Scientist: The target is the bacterial ribonuclease VapC: MIFLDTSAIYALADKADTNHMVAHNKFEEVLKSGETFLLHNYILLESAALLQARLGLPSALLFLKDAKSFEVEWVDLDLHEEAAKSLERIGKRGISLVDCTSFLVMRRKGVQEVLAFDPDFHDQGFTIY

The starting design is a 90-residue minibinder: NKTEQEIADDMLLFRGFAKGHSRKARESARAIKKGEVSEEERERLIKEYEEDLEDIVERYEEYKPDFTEEMRKEGESLVKDAREAYKLLL

Modelled complex:
Amino acid sequence: MIFLDTSAIYALADKADTNHMVAHNKFEEVLKSGETFLLHNYILLESAALLQARLGLPSALLFLKDAKSFEVEWVDLDLHEEAAKSLERIGKRGISLVDCTSFLVMRRKGVQEVLAFDPDFHDQGFTIY
Amino acid sequence: NKTEQEIADDMLLFRGFAKGHSRKARESARAIKKGEVSEEERERLIKEYEEDLEDIVERYEEYKPDFTEEMRKEGESLVKDAREAYKLLL
């Protein structure tokens, strides 16, 4: 199981993105291996908003439809509160609540690998796929 | 008038969507056979997966004219597998 970050979702959707071909090839490799993608509903929200703003509504709607095929962790109150505490504890401007939620989901699920173009995952002890 | 890259992207995303549907439909079918799913939830899942299967077929038919012969062979197999997985729910 490979965690899927917003940076990779955007890179895959935007053919003009510098990372587009890397995202395409890595996504294909994961599918060929029989692995599944994991994300949470804060990634869904962030990705849909970003896609709509940068690429338009049809891109966001296609993503939301395709995301039905992923494993989605639905953030509950306990996970949200723990993520908010983690955000305060880390205290870095560049690390968001969405990032903190991702770190916690990955740890709780025992998922070590993430498809991302954000170095913060590596800095938090995860392996970038 | 899609580029080769756009066609490859379409095929990749279609493959992911179709494989994900088939996997989830089979997981649901196993849970139903084990008695882990209420009749109300079973009816909801059948409707949800029927709608997803319709979307898979529609997207494939939309993309098919631009696909290579090799992509069409894979696409036909993915659609067939999606139909087989859906039938297990019934």

Where do they meet?

Colleague: Mainly on two helical stretches of the target, one running from H20 to K32 and the other from L62 to S69, with strand residues T36 and E71 and nearby loops. The binder lays its first helix across this surface, while its second faces target K65, D66 and K68. The structures are predictions, and every verdict on binding is computed from them, not measured.

Scientist: Each round mutates the incumbent, the best binder so far. The first is R23→M. The arginine rests against target T36, hydrogen-bonds to the S69 backbone and forms a salt bridge with E71. What happens?

Colleague: Computed binding goes down. Methionine keeps the T36 contact but loses the polar ones, which probably explains the drop. Elsewhere, binder R15 and H21 gain packing, while binder D52 loses its salt bridge to target K68. The starting design stays.

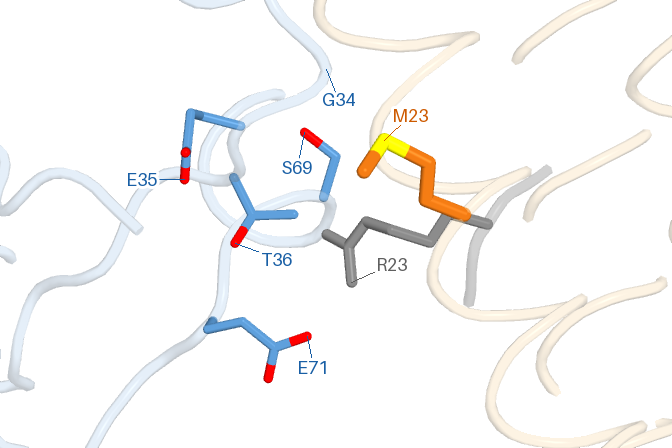
R23→M near target T36, S69 and E71, with the old side chain gray, the new one orange and target residues blue. In every panel, a dashed line is a polar contact in that particular model; some don't hold up in repeat predictions, and the text doesn't count them.

Scientist: Next is R15→I/K24→I. Binder R15 only grazes target E28, while K24 hydrogen-bonds to the backbone of target K68 and F70 and leans on S69.

Colleague: Predicted affinity falls sharply, and no reliable pose emerges. Isoleucine's side chain cannot donate the lysine's hydrogen bonds, but with both positions changed, the blame can't be assigned.

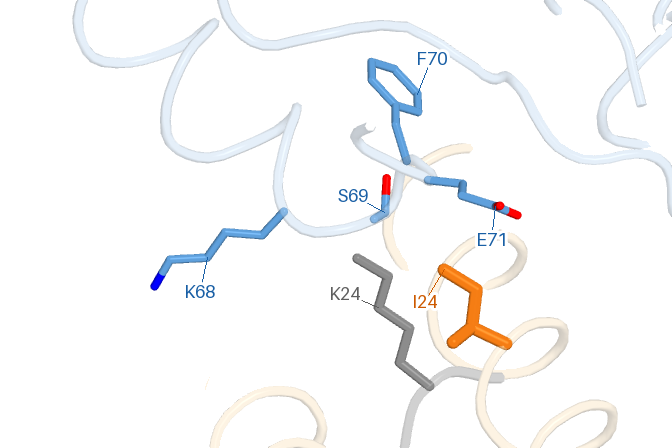
K24→I beside target K68, S69 and F70.

Scientist: What about K24→L alone, at that same backbone contact?

Colleague: It is predicted to weaken binding greatly, leaving the binder's placement uncertain. Backbone carbonyls near the end of a helix often lack hydrogen-bond partners. Lysine's amino group likely serves them here, and leucine has nothing comparable.

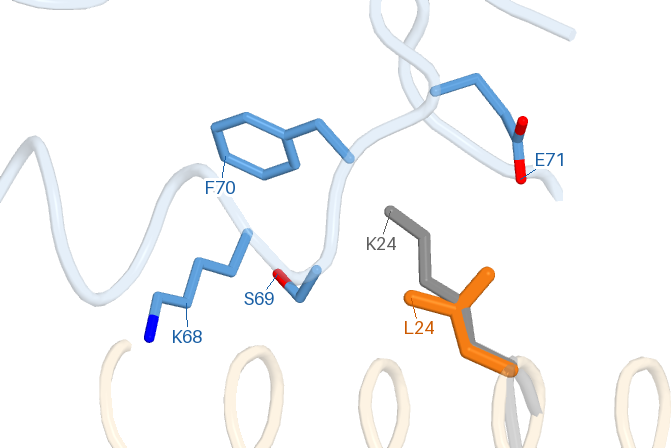
K24→L overlaid on the incumbent's pose, by target K68 and F70.

Scientist: Now E27→Q/R59→Y. Binder E27 sits near the like charge of target E71, and R59, on the second helix, pairs with target D66.

Colleague: Computed binding drops steeply, with no trustworthy complex to inspect. Glutamine should ease the repulsion, so I suspect the loss of R59's salt bridge, though neither mutation is tried separately.

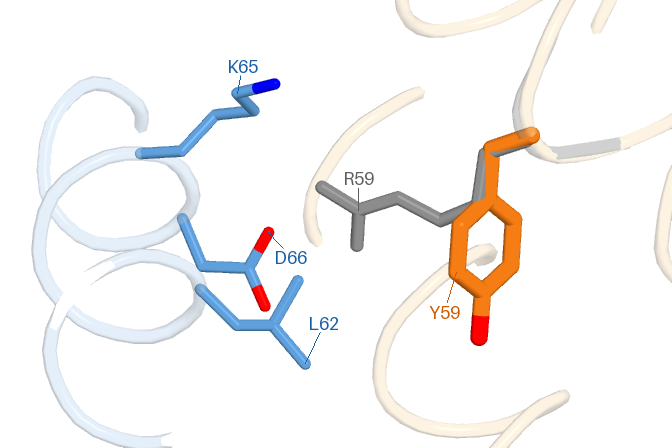
R59→Y overlaid on the incumbent's pose, by target L62, K65 and D66.

Scientist: And K24→Y, again replacing the lysine that holds the target's K68 and F70 backbone?

Colleague: That is predicted to be very damaging, and the docking is unresolved. Tyrosine can donate a hydrogen bond, but its rigid, neutral ring presumably can't stand in for a flexible, charged side chain.

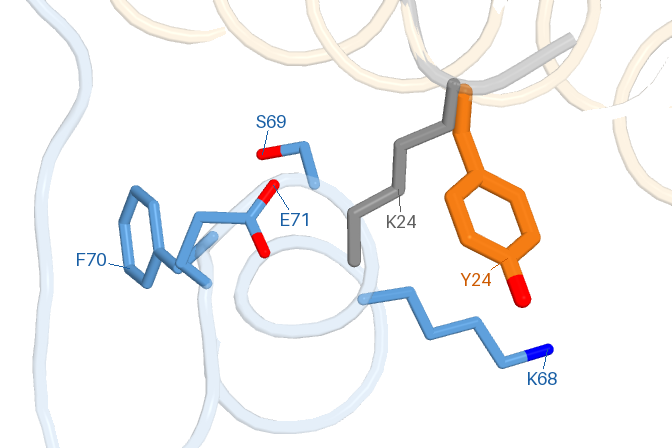
K24→Y overlaid on the incumbent's pose, by target K68, S69 and F70.

Scientist: Then R23→K/K24→I, changing both the arginine at target T36, S69 and E71 and its backbone-binding neighbor.

Colleague: Predicted affinity falls a long way, without a dependable pose. Position 23 stays positive, and losing K24 could be explanation enough, so this says little about lysine at 23.

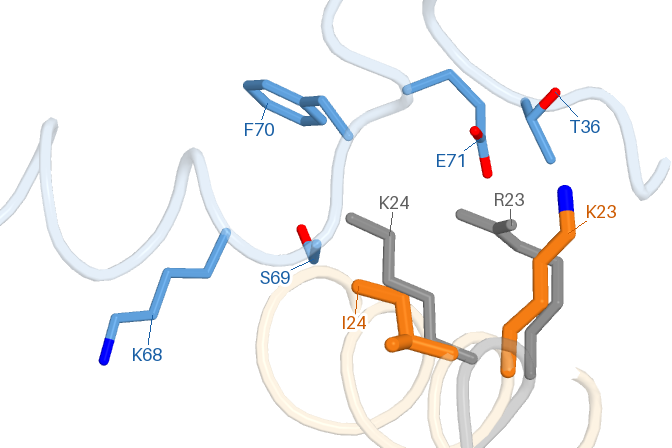
R23→K/K24→I overlaid on the incumbent's pose, by target T36, K68, F70 and E71.

Scientist: How does D55→K fare? This second-helix aspartate lies against target K65 and forms a salt bridge with it.

Colleague: Computed binding goes far down, and the binder finds no convincing position. The reversal would put a positive charge next to K65, plausibly turning attraction into repulsion. The starting design is still the incumbent.

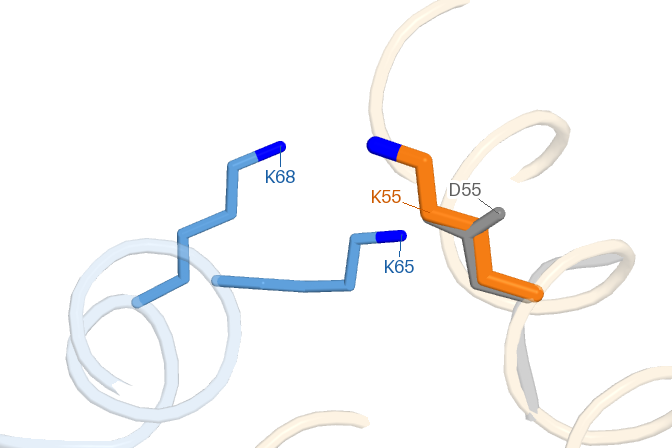
D55→K overlaid on the incumbent's pose, by target K65 and K68.

Scientist: Next, L13→R/E27→R. Binder L13 touches the target's L12, and E27 is the acid near target E71.

Colleague: The pair is predicted to strengthen binding and becomes the incumbent. R13 lies against target L62 and D66, making a salt bridge with D66, and R27 makes one with E71. Binder R15 also settles on target L31, and H21 on K68 and S69, while R23 and K24 let go of S69. Better charge matching is the likely reason, though I can't divide the credit between the arginines.

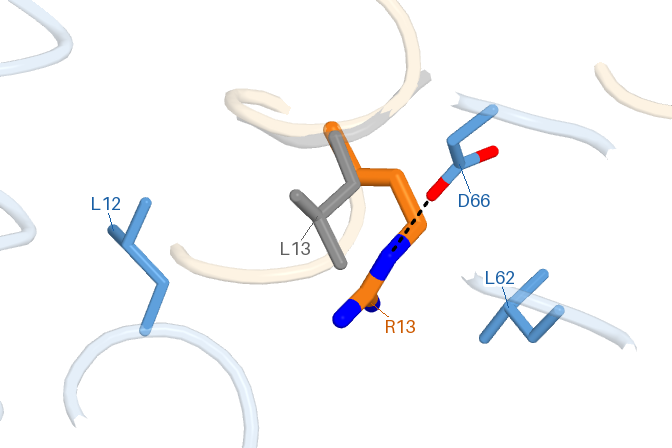
L13→R among target L12, L62 and D66.

Scientist: On that background, M11→L/R23→K. Binder M11 has no consistent target contact, and R23 still meets target T36 and E71.

Colleague: This is predicted to be tolerated, with about the same binding, so the incumbent stays. L11 makes no lasting contact either, and K23 switches to hydrogen bonds with the backbone of target G34 and E35. With R27 available to pair with E71, position 23 may be free to take other polar partners.

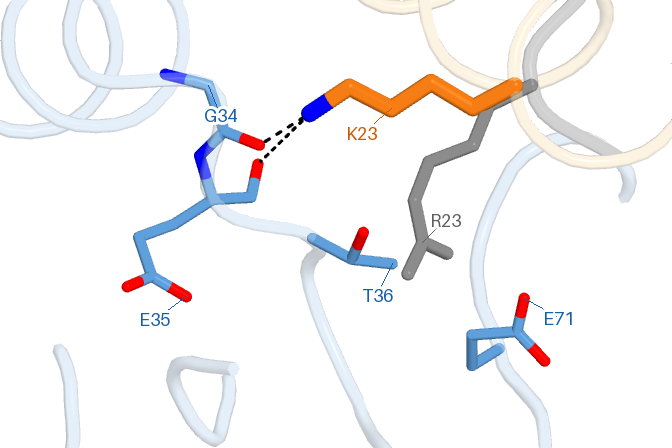
R23→K near target G34, E35, T36 and E71.

Scientist: What of K24→W? The lysine still bonds to the backbone of target K68 and F70.

Colleague: Predicted affinity plunges, and no credible pose remains. Like tyrosine, tryptophan offers a donor on a bulky, uncharged ring, which seems a poor substitute here.

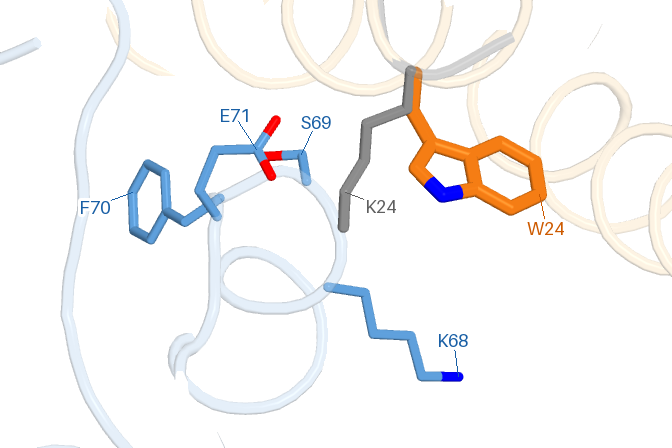
K24→W overlaid on the incumbent's pose, by target K68, S69 and F70.

Scientist: Now R13→E/H21→R. Binder R13 engages target L62 and D66, and H21 rests on target K68 and S69.

Colleague: Computed binding goes down, and the binder docks differently. E13 just brushes target R107, while R21 hydrogen-bonds to T127 and the backbone of H122 and F126. In the old pose, E13 would face acidic D66 and R21 basic K68, so either mismatch might drive the move. Neither mutation is kept.

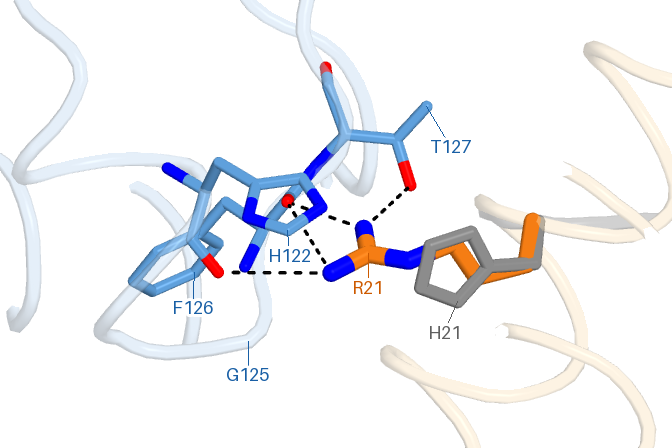
H21→R near target H122, F126 and T127, with the old binder laid onto the variant's pose.

Scientist: And D9→N? The aspartate hydrogen-bonds to target H20 and H24.

Colleague: It is predicted to weaken binding severely. Asparagine holds H20 but loses H24. Binder D55 also loses its salt bridge to target K65, though R23 gains a bond to the G34 backbone. Aspartate is charged and accepts hydrogen bonds at both oxygens, which probably suits these histidines better than an amide of similar size.

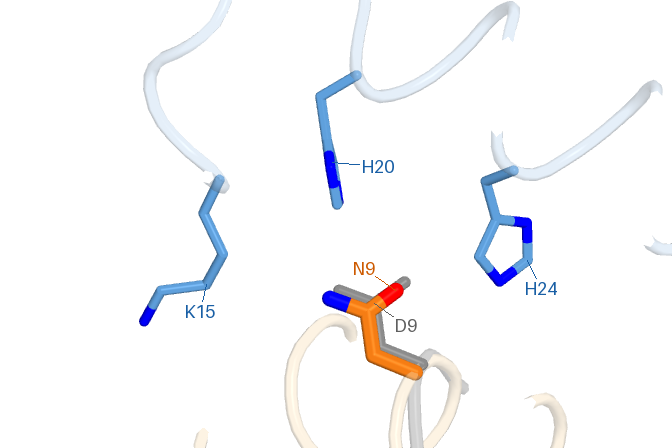
D9→N beside target K15, H20 and H24.

Scientist: Then F17→E/R23→M. Binder F17 lies against target D66, and R23 contacts T36 and E71.

Colleague: Together they are predicted to be highly damaging, with no well-defined complex. Glutamate would replace a packing ring with a like charge beside D66. But methionine at 23 is already unfavorable in the starting design, so both may contribute.

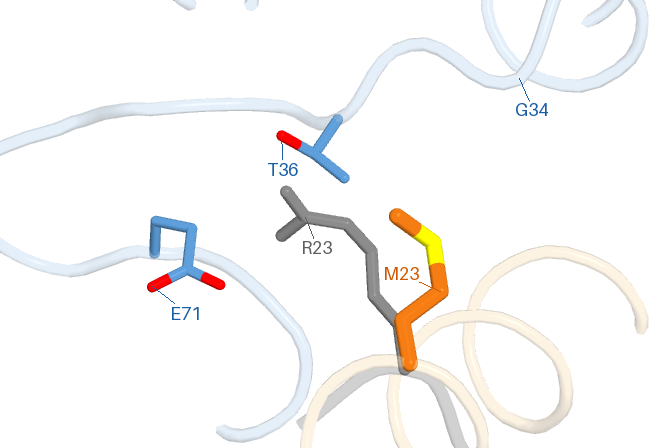
R23→M overlaid on the incumbent's pose, by target G34, T36 and E71.

Scientist: What does G20→H do? That binder glycine makes only glancing contact with target S69.

Colleague: Computed binding falls heavily, and the pose can't be trusted. My inference is crowding: glycine may let the helix approach S69 closely, leaving no room for a ring. A sparse contact needn't mean an empty pocket.

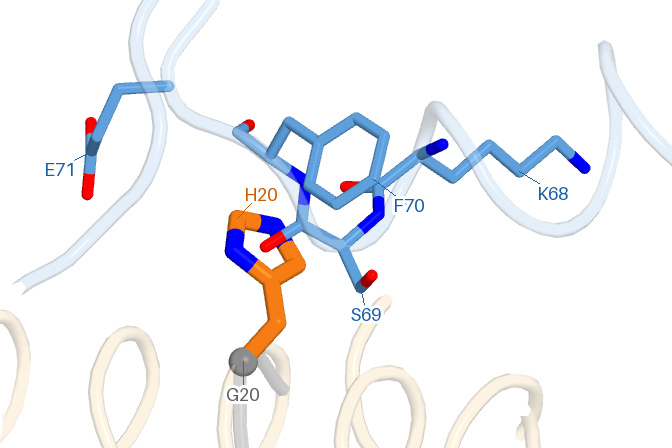
G20→H overlaid on the incumbent's pose, by target K68, S69 and F70.

Scientist: Next is F17→Y/K24→G, altering the ring on target D66 and the lysine on the K68 and F70 backbone.

Colleague: Predicted affinity is far lower, again without a reliable pose. Glycine removes the lysine's hydrogen bonds and tends to loosen helices. That could suffice, so tyrosine at 17 can't be judged.

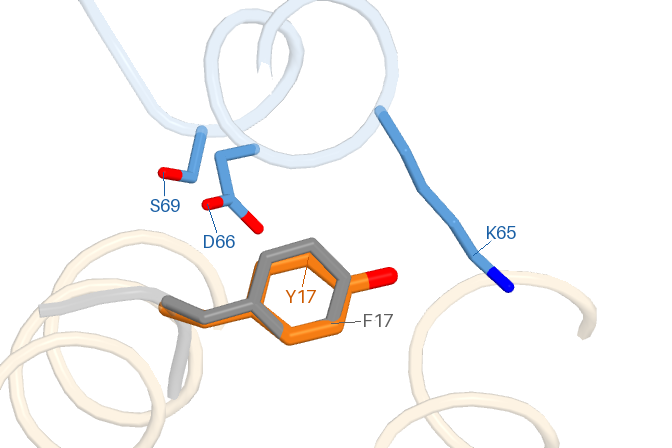
F17→Y overlaid on the incumbent's pose, by target K65, D66 and S69.

Scientist: How about R15→M? In the incumbent, this arginine forms a salt bridge with target E28 and rests on L31.

Colleague: Computed binding goes up, making this the new incumbent. Methionine gives up the salt bridge but packs against target L31 and K32, and binder R23 gains a hydrogen bond to the G34 backbone. A flexible nonpolar chain probably suits the leucine and the lysine's hydrocarbon stem, and it removes a positive charge near K32.

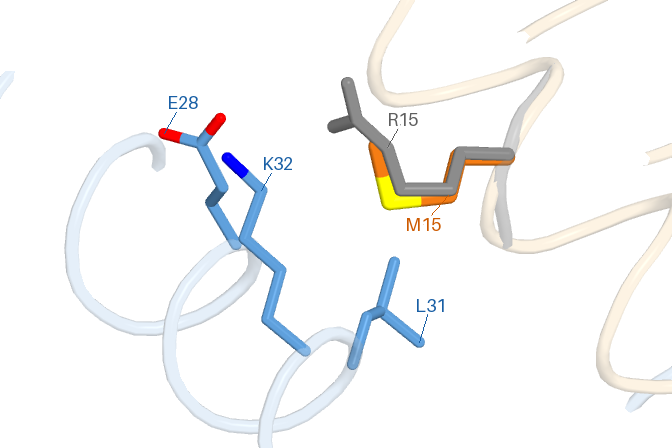
R15→M beside target E28, L31 and K32.

Scientist: And A8→S? The binder's alanine hardly reaches target H24.

Colleague: Predicted affinity is essentially unchanged, so alanine stays. Serine adds a hydrogen bond to H24, but that may only replace one the histidine could make with water.

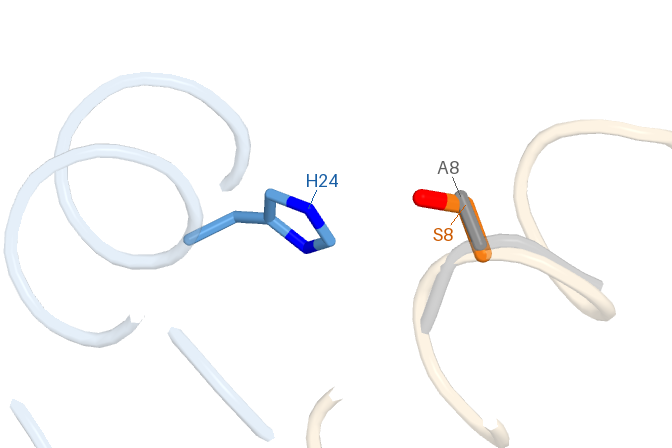
A8→S beside target H24.

Scientist: Which design is best overall?

Colleague: The one carrying L13→R/R15→M/E27→R. It has a confidently modelled interface and is predicted to bind far better than the start. Its sequence is: NKTEQEIADDMLRFMGFAKGHSRKARRSARAIKKGEVSEEERERLIKEYEEDLEDIVERYEEYKPDFTEEMRKEGESLVKDAREAYKLLL

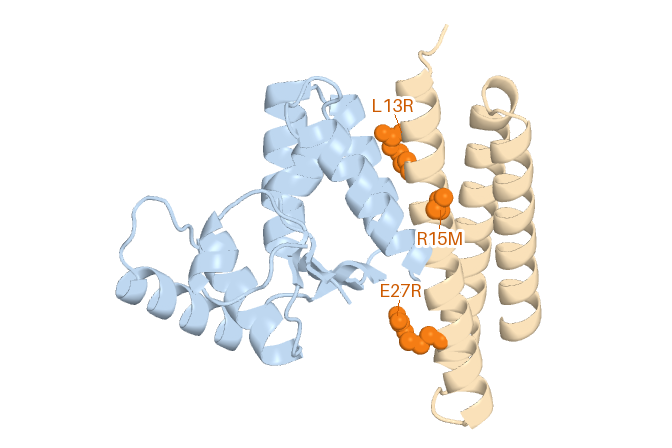
The final complex, with the target pale blue, the binder pale orange and side chains that differ from the start as orange spheres.

Scientist: So what does this target want from a binder?

Colleague: The predictions favor polar anchors and matched charges. Binder K24 bonds to the target's K68 and F70 backbone, and D9 to H20 and H24. Acidic D52 and D55 meet target K68 and K65, while R13 and R59 meet D66, and R27 meets E71. Position 23 seems to suit arginine or lysine, reaching the backbone around target G34.

They also favor nonpolar packing from binder M15, on target L31 and K32. Binder L12 on target H24, F27 and E28, and Q5 and E6 on target M21 and K15, are present throughout the incumbents but never varied. F17 and H21 pack along the target's K65 to S69 stretch, though neither is changed alone.

The predictions argue against losing the lysine at 24, neutralizing D9, reversing the charge at 55, putting methionine at 23 or adding a bulky ring at 20. They also suggest that an extra polar contact is no guarantee of a gain, and that a salt bridge can be worth trading for better packing.